Designing a minibinder against YajC

The target is preprotein translocase subunit YajC, from Bacillota.

Target sequence, possibly a single domain of the protein: MMYFLSIRPQQQEQRRRAEMLRNLNPGDKIVSEGGLVGVITKVEDNVVKVRVAEKTEVEIWKTRVARVLKE

Starting binder, 92 residues: SDEEEDRLARNEIENDRHEVRALRIYRDKLLRRLARVRGRDAAAAARTRRDLAEARRERRAAKRHLRQDRAEYRASFPGHPLGELDEEEDDD

The two are predicted to dock like this:
Amino acid sequence: MMYFLSIRPQQQEQRRRAEMLRNLNPGDKIVSEGGLVGVITKVEDNVVKVRVAEKTEVEIWKTRVARVLKE
Amino acid sequence: SDEEEDRLARNEIENDRHEVRALRIYRDKLLRRLARVRGRDAAAAARTRRDLAEARRERRAAKRHLRQDRAEYRASFPGHPLGELDEEEDDD
């Protein structure tokens, strides 16, 4: 009984994360797992390019994107 | 070497154009959020207005860099057309 309850919420979180990663798009503001905040400028196969400051863009692994910040 | 420098300079302009476009998309998302929350949630509206002002400043800075990079390219490679890299991204 307790095991089924624990497993079900975990599966829902994994699904939400997979959907979020599939839906990363230019113009999304994101935060990385390390706390870096920026706006996605380009989405590639395994990375996103993220503007973090004027004239400063970094590549972040898609799997290291923690969350898309809602506006 | 001149051909590689041309290619790198063109890449920089292409990246600048992507940045300007991404900041436009982000600004437009903030405008939609502001429309949803103004008159309903004063704190959210205030935060959204602040973020919108910042996004607009950042986009203006990105557009300045794009203009600077185009001007530098034209000075460095006279007679070389930029083609679509010279097209305006501003749709305000």

Every structure and outcome here comes from a computer model, and none has been measured in a lab.

1. Here's what Y26S with K29D does to this binder: it lowers predicted affinity sharply. In the starting design, our incumbent, Tyr26 on the binder's first helix lies against target Gly27, Lys29 and Val39, while the binder's own Lys29 forms a salt bridge with target Asp28. The mutant cannot be placed on the target with confidence, so we have to reason from what it gives up. Serine removes a broad aromatic surface, and aspartate puts a negative charge where it would face another. Either could be costly, and the starting design stays.

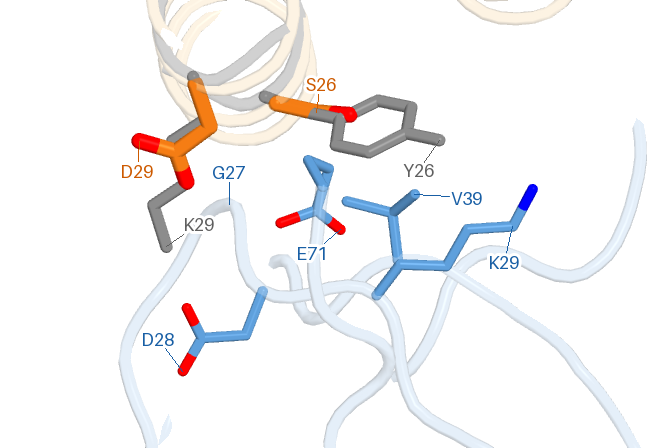
Y26S and K29D laid onto the earlier pose near target Gly27, Asp28, Lys29 and Val39, with old side chains gray, new ones orange and target residues blue. These views use one predicted model apiece and draw its polar contacts as dashes; a bond that most other predictions lack is treated as absent in the text.

2. Swap in K29H and R33Q, and the binder ends up far weaker in the prediction. Binder Arg33, one helical turn beyond Lys29, rests on target Glu71 and hydrogen-bonds to its backbone. Histidine is short and mostly uncharged, and glutamine is neutral, so this pair strips positive charge from the stretch facing target Asp28 and Glu71. That is a plausible cause, although the model finds no reliable pose to check it against.

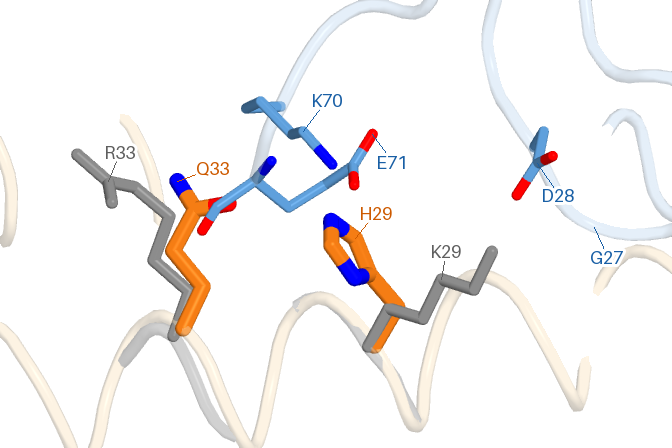
K29H and R33Q laid onto the earlier pose, beside target Gly27, Asp28, Lys70 and Glu71.

3. Here's the takeaway for H18W with Q68Y: predicted binding deteriorates badly. In the incumbent, binder His18 leans on target Lys42, and Gln68, on the second helix, only grazes target Lys55. Both become large aromatic residues, and the docking becomes uncertain. Perhaps one of the rings has no room, but we cannot tell which mutation is responsible.

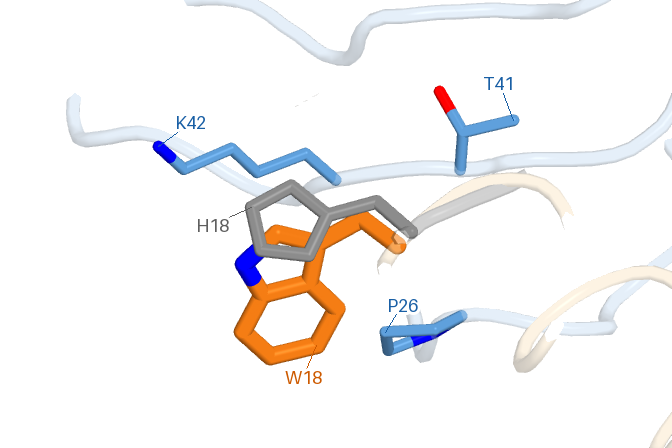
H18W with target Pro26, Thr41 and Lys42.

4. Let's talk about L23R with K29R. The pair is predicted to hurt binding severely, and it leaves no dependable pose. Binder Leu23 sits against target Arg51, so an arginine there would bring positive charges together. K29R keeps the charge that pairs with target Asp28, though it changes the reach and shape of the side chain. Repulsion at position 23 is the simpler guess, but this mutant does not separate the two.

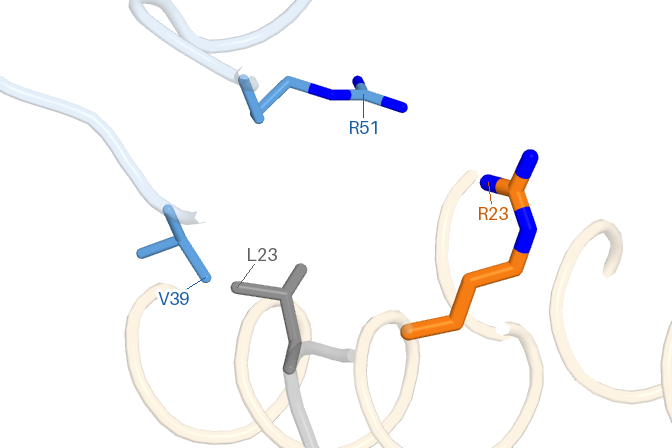
L23R with target Val39 and Arg51.

5. Once E19D and I25V are made, the modelled interaction with the target is heavily undermined. Binder Glu19 touches target Thr41 and forms a salt bridge with target Arg51, while binder Ile25 covers target Gly27. Each mutation keeps the chemistry and removes one carbon, yet the model can no longer settle on a pose. Possibly the shorter side chains fall short of their partners. Even conservative substitutions can matter.

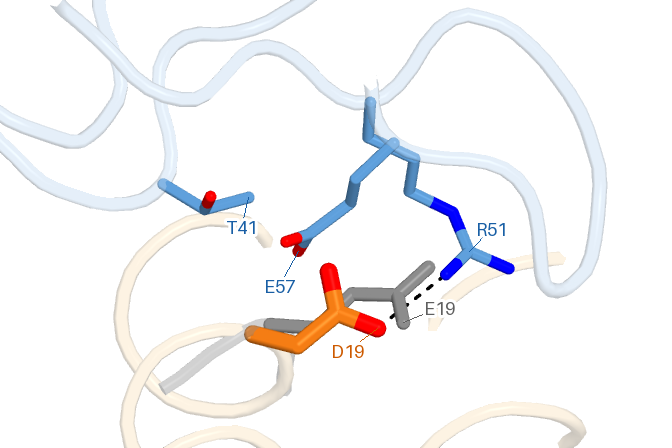
E19D with target Thr41, Arg51 and Glu57.

6. Our note on A22S with I25T is that they make the binder bind far worse, by prediction. Binder Ala22 fits against target Thr41, one turn from where Ile25 meets target Gly27. Both mutations add a hydroxyl group to a nonpolar contact, and burying a hydroxyl is expensive unless it finds a hydrogen-bond partner. With no trustworthy pose, that explanation remains an inference.

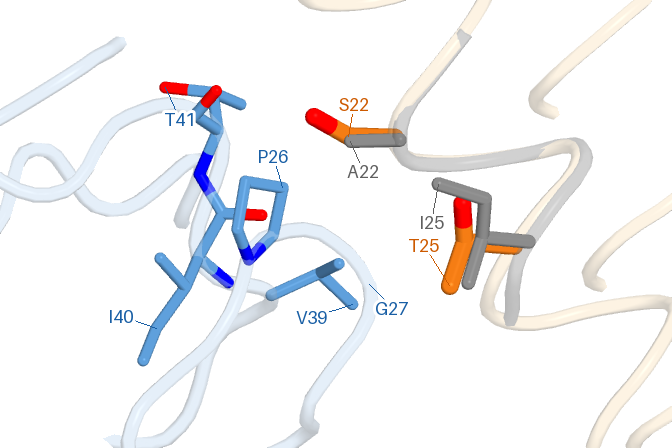
A22S and I25T laid onto the earlier pose, near target Pro26, Gly27, Val39 and Thr41.

7. Here's what L23V with E58D does: it lowers computed affinity a great deal. Both binder positions meet target Arg51 in the incumbent. Leu23 contacts it from the first helix, and Glu58 lies against it from the second, forming a salt bridge as well. Shortening both may leave the arginine poorly covered and the acid out of reach, though the mutant's placement is too uncertain to show this.

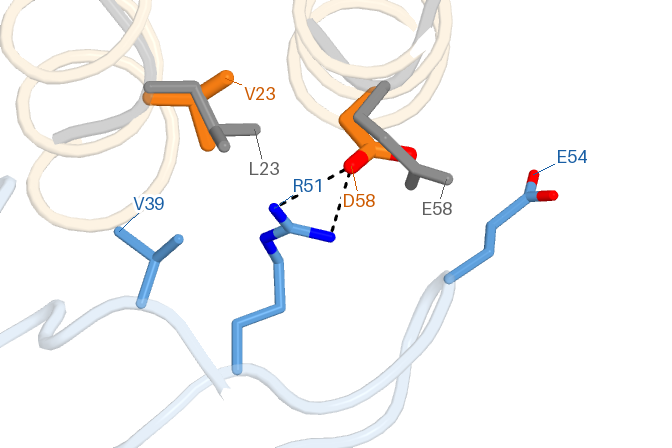
E58D and L23V with target Val39, Arg51 and Glu54.

8. Swap in E58M and Q68R, and we expect a weaker binder, with a clear loss that is milder than the earlier ones. Methionine has the length of binder Glu58 but cannot make its salt bridge to target Arg51. Arginine at 68 adds positive charge near target Lys55, which the glutamine just brushes. Either might contribute, and again no pose is convincing. The starting design remains the incumbent.

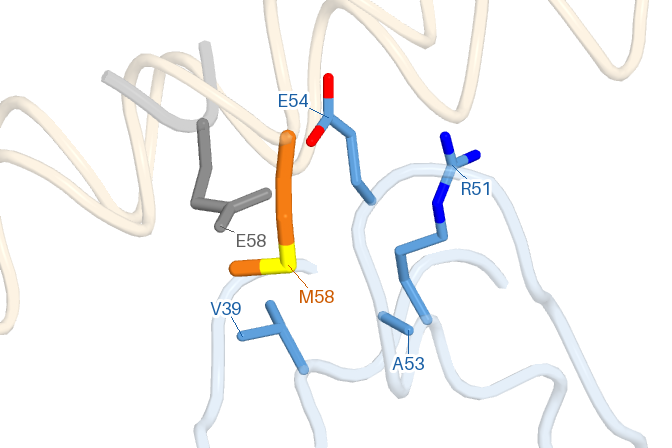
E58M with target Val39, Arg51, Ala53 and Glu54.

9. Here's the takeaway for N15D with H18A: predicted binding improves. Binder Asn15 has no lasting contact with the target, whereas Asp15 forms a salt bridge with target Lys49. Alanine at 18 gives up the histidine's contact with target Lys42 and only skims Thr41. An acid suits this lysine-rich patch, and a small neighbor may give it room, which would also fit the loss seen with tryptophan at 18. The gain belongs to the pair, and it comes despite binder Glu19 now sitting close to the similarly charged target Glu57. This mutant becomes the incumbent.

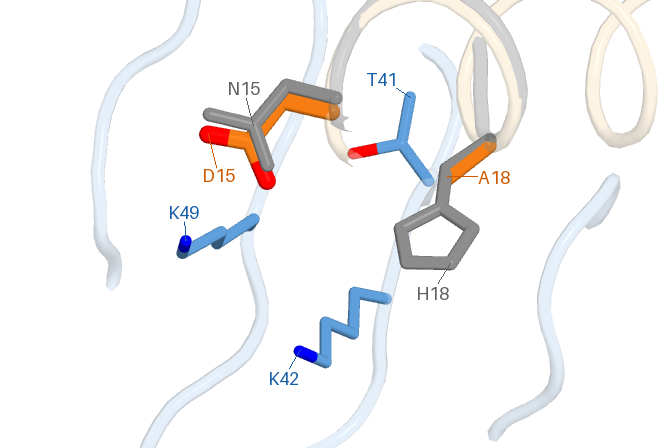
H18A and N15D with target Thr41, Lys42 and Lys49.

10. Let's talk about E58W with E89D. In the model, they help binding enormously. Binder Glu58 trades its salt bridge with target Arg51 for a tryptophan that spreads across Arg51, Val52, Ala53 and Glu54. Position 89 is in a binder loop and has no persistent target contact before or after, so the tryptophan is the likelier cause, though it is not tested alone. A broad, rigid ring can cover this surface in a way that aspartate and methionine presumably cannot.

The rest of the interface adjusts too. Binder Lys29 gains a hydrogen bond to the backbone of target Gly27, and binder Asp51 gains a salt bridge with target Lys29, while binder Glu19 and Leu23 no longer press on target Arg51. Both mutations are carried forward.

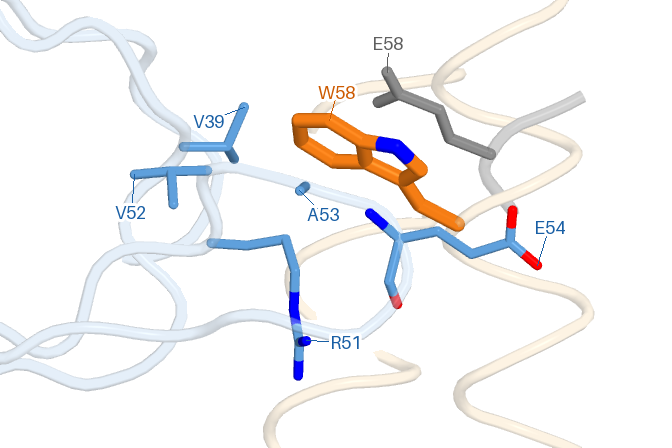
E58W with target Val39, Arg51, Val52, Ala53 and Glu54.

11. Once E19A and A62D are made, the predicted interaction is clearly strengthened. Binder Glu19 has a salt bridge to target Arg51, but it also lies near target Glu57. Alanine removes that charge and keeps only glancing contacts with Thr41, Arg51 and Glu57. Meanwhile position 62, previously without a stable contact, supplies an aspartate that pairs with Arg51 from the second helix. The likely benefit is that the arginine keeps an acidic partner while the repulsion disappears. We take this mutant as the new incumbent.

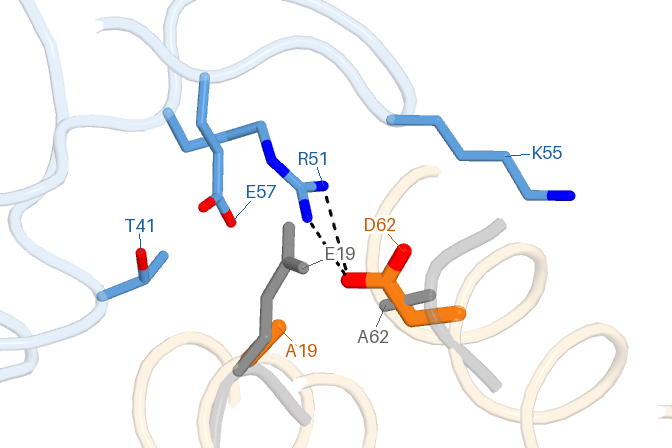
E19A and A62D with target Thr41, Arg51, Lys55 and Glu57.

12. Our note on R36H with D62I is that they make the binder bind far worse in the model. In the incumbent, binder Arg36 hydrogen-bonds to the backbone of target Glu71, and the shorter histidine loses touch with the target. Isoleucine at 62 still lies against target Arg51 but cannot form the salt bridge. With position 19 now an alanine, no acid there can take over. Both losses may count, and we keep the incumbent.

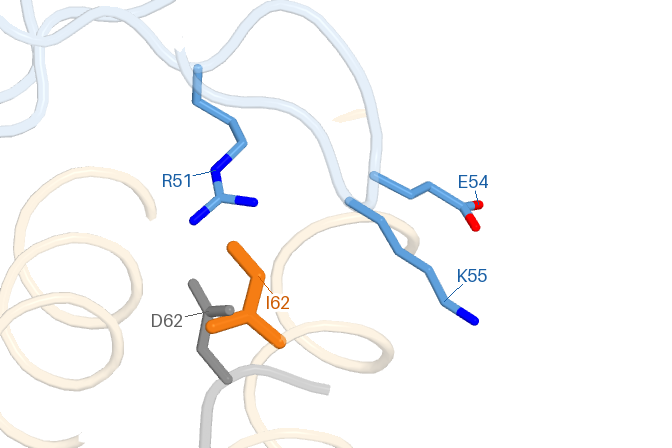
D62I with target Arg51, Glu54 and Lys55.

13. Here's what R33Q with R57N does to this binder: it lowers predicted affinity noticeably. Binder Arg33 rests on target Glu71, and binder Arg57 lightly touches target Glu54. Neither replacement holds a contact, and the binder docks in a different pose. Long, positive side chains near these glutamates may help set its orientation. This is the second losing pair to include R33Q, which is suggestive but does not isolate it.

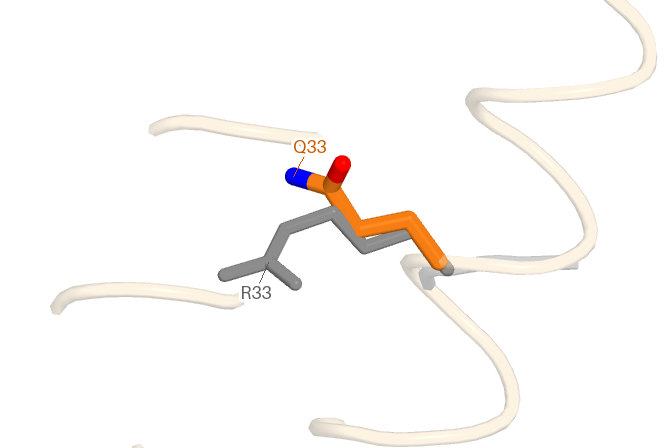
R33Q, with the old binder laid onto the new pose and no target residue near enough to draw.

14. Swap in L23H and Y26F, and the binder ends up much weaker by prediction, with no credible pose. By now binder Leu23 makes only faint contact with target Val39 and Arg51, while Tyr26 still lies on target Gly27, Lys29 and Val39. Phenylalanine keeps the ring and loses just the hydroxyl. That hydroxyl may matter, or a polar histidine may fit poorly at 23. The contacts don't explain so large a drop, and the incumbent stands.

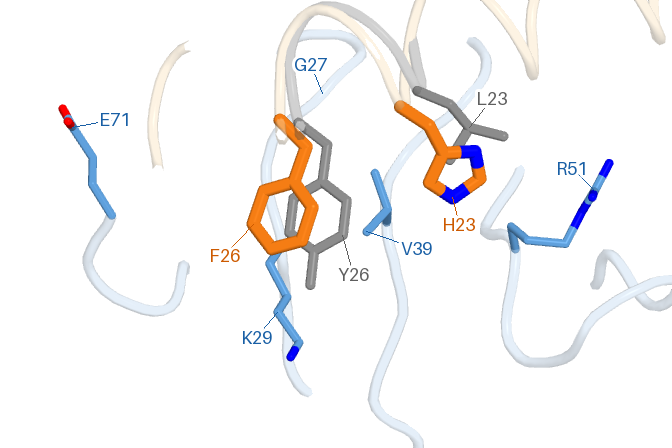
Y26F and L23H with target Gly27, Lys29, Val39 and Arg51.

15. Here's the takeaway for K29M with L30F: computed binding deteriorates steeply. Methionine drops binder Lys29's salt bridge with target Asp28 and merely brushes target Glu71. Phenylalanine at 30 loses the leucine's slight contact with that glutamate. The damage spreads, as binder Tyr26 comes off target Gly27 and binder Asp51 loses its bridge to target Lys29. The binder's lysine may help hold this whole region in register. Every mutant that replaces it fares far worse, although each carries a second mutation. Neither change is kept.

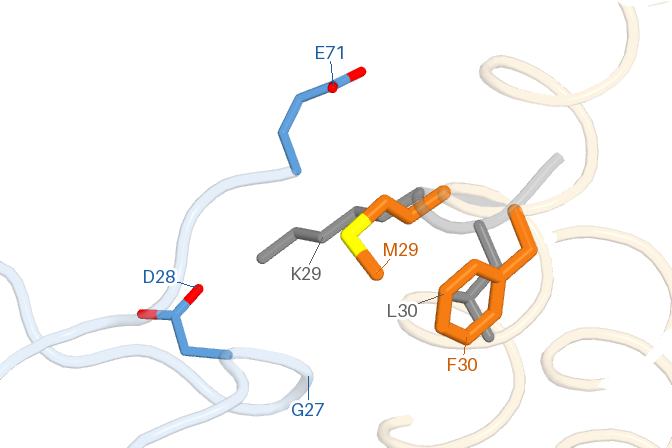
K29M and L30F with target Gly27, Asp28 and Glu71.

16. Let's talk about A19W with R33Y. They are predicted to hurt binding appreciably. Locally the tryptophan looks attractive: where binder Ala19 hardly reaches the target, it lies against Thr41, Arg51, Lys55 and Glu57 and hydrogen-bonds to Glu57. Tyr33 keeps the arginine's contact with target Glu71, without the positive charge. Elsewhere, however, binder Asp15 loses its salt bridges to target Lys42 and Lys49, binder Ala22 leaves target Pro26, and binder Asp51 ends up near the negative Glu71. The bulky ring may lever the first helix away, so that new contacts in one spot cost better ones nearby. The incumbent stays.

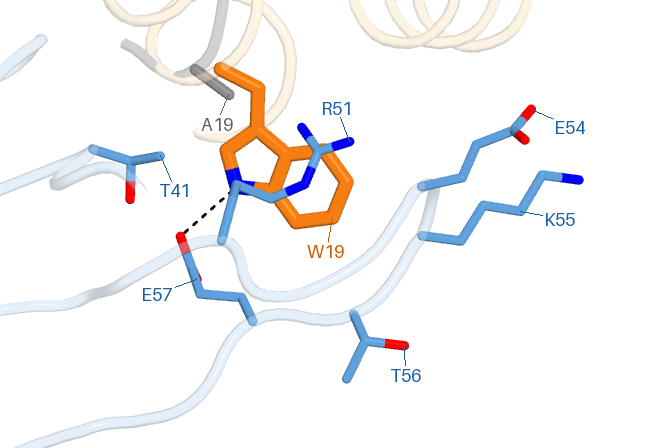
A19W with target Thr41, Arg51, Lys55 and Glu57.

The best design overall is the mutant from step 11, carrying N15D, H18A, E19A, E58W, A62D and E89D. It is predicted to bind far better than the starting design, and the model is confident of its interface.

Final binder: SDEEEDRLARNEIEDDRAAVRALRIYRDKLLRRLARVRGRDAAAAARTRRDLAEARRWRRADKRHLRQDRAEYRASFPGHPLGELDEEDDDD

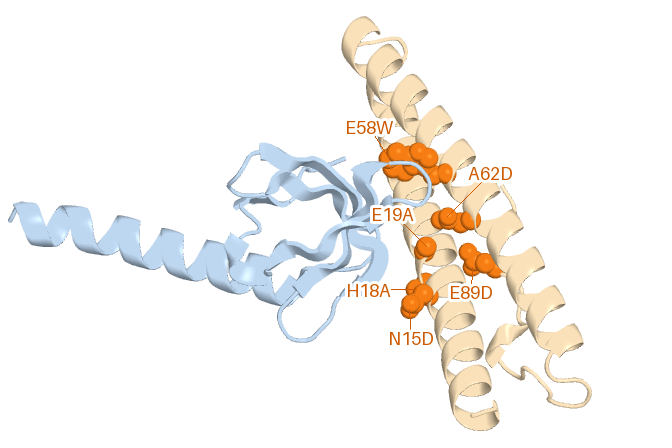
The whole final complex, with the target pale blue, the binder pale orange and side chains that differ from the start shown as orange spheres.

So what does this target want? Bearing in mind that the mutations all come in pairs, the predictions favor a binder that grips it with two helices. On the first, they favor nonpolar Ala22 against target Pro26 and Thr41, Ile25 on target Gly27, and Tyr26 across target Gly27, Lys29 and Val39, with leucine retained at 23. On the second, they favor a broad aromatic, Trp58, over the target stretch from Arg51 to Glu54, supported by Ala61 on target Glu54 and His65 on target Lys55.

Around that packing, the predictions favor matched charges. Binder Asp15 pairs with target Lys42 and Lys49, binder Asp62 with target Arg51, and binder Asp51 with target Lys29. The target's acidic side calls for long, basic residues: binder Lys29 for Asp28, and Arg33 and Arg36 for Glu71.

The predictions also favor small side chains at binder positions 18 and 19. They argue against bulky rings there, against an acid beside target Glu57 when Arg51 can be reached from position 62, and against positive charge facing Arg51. Finally, they discourage shrinking the side chains at 23, 25 and 26, adding hydroxyls at 22 and 25, or giving up the basic residues along the first helix.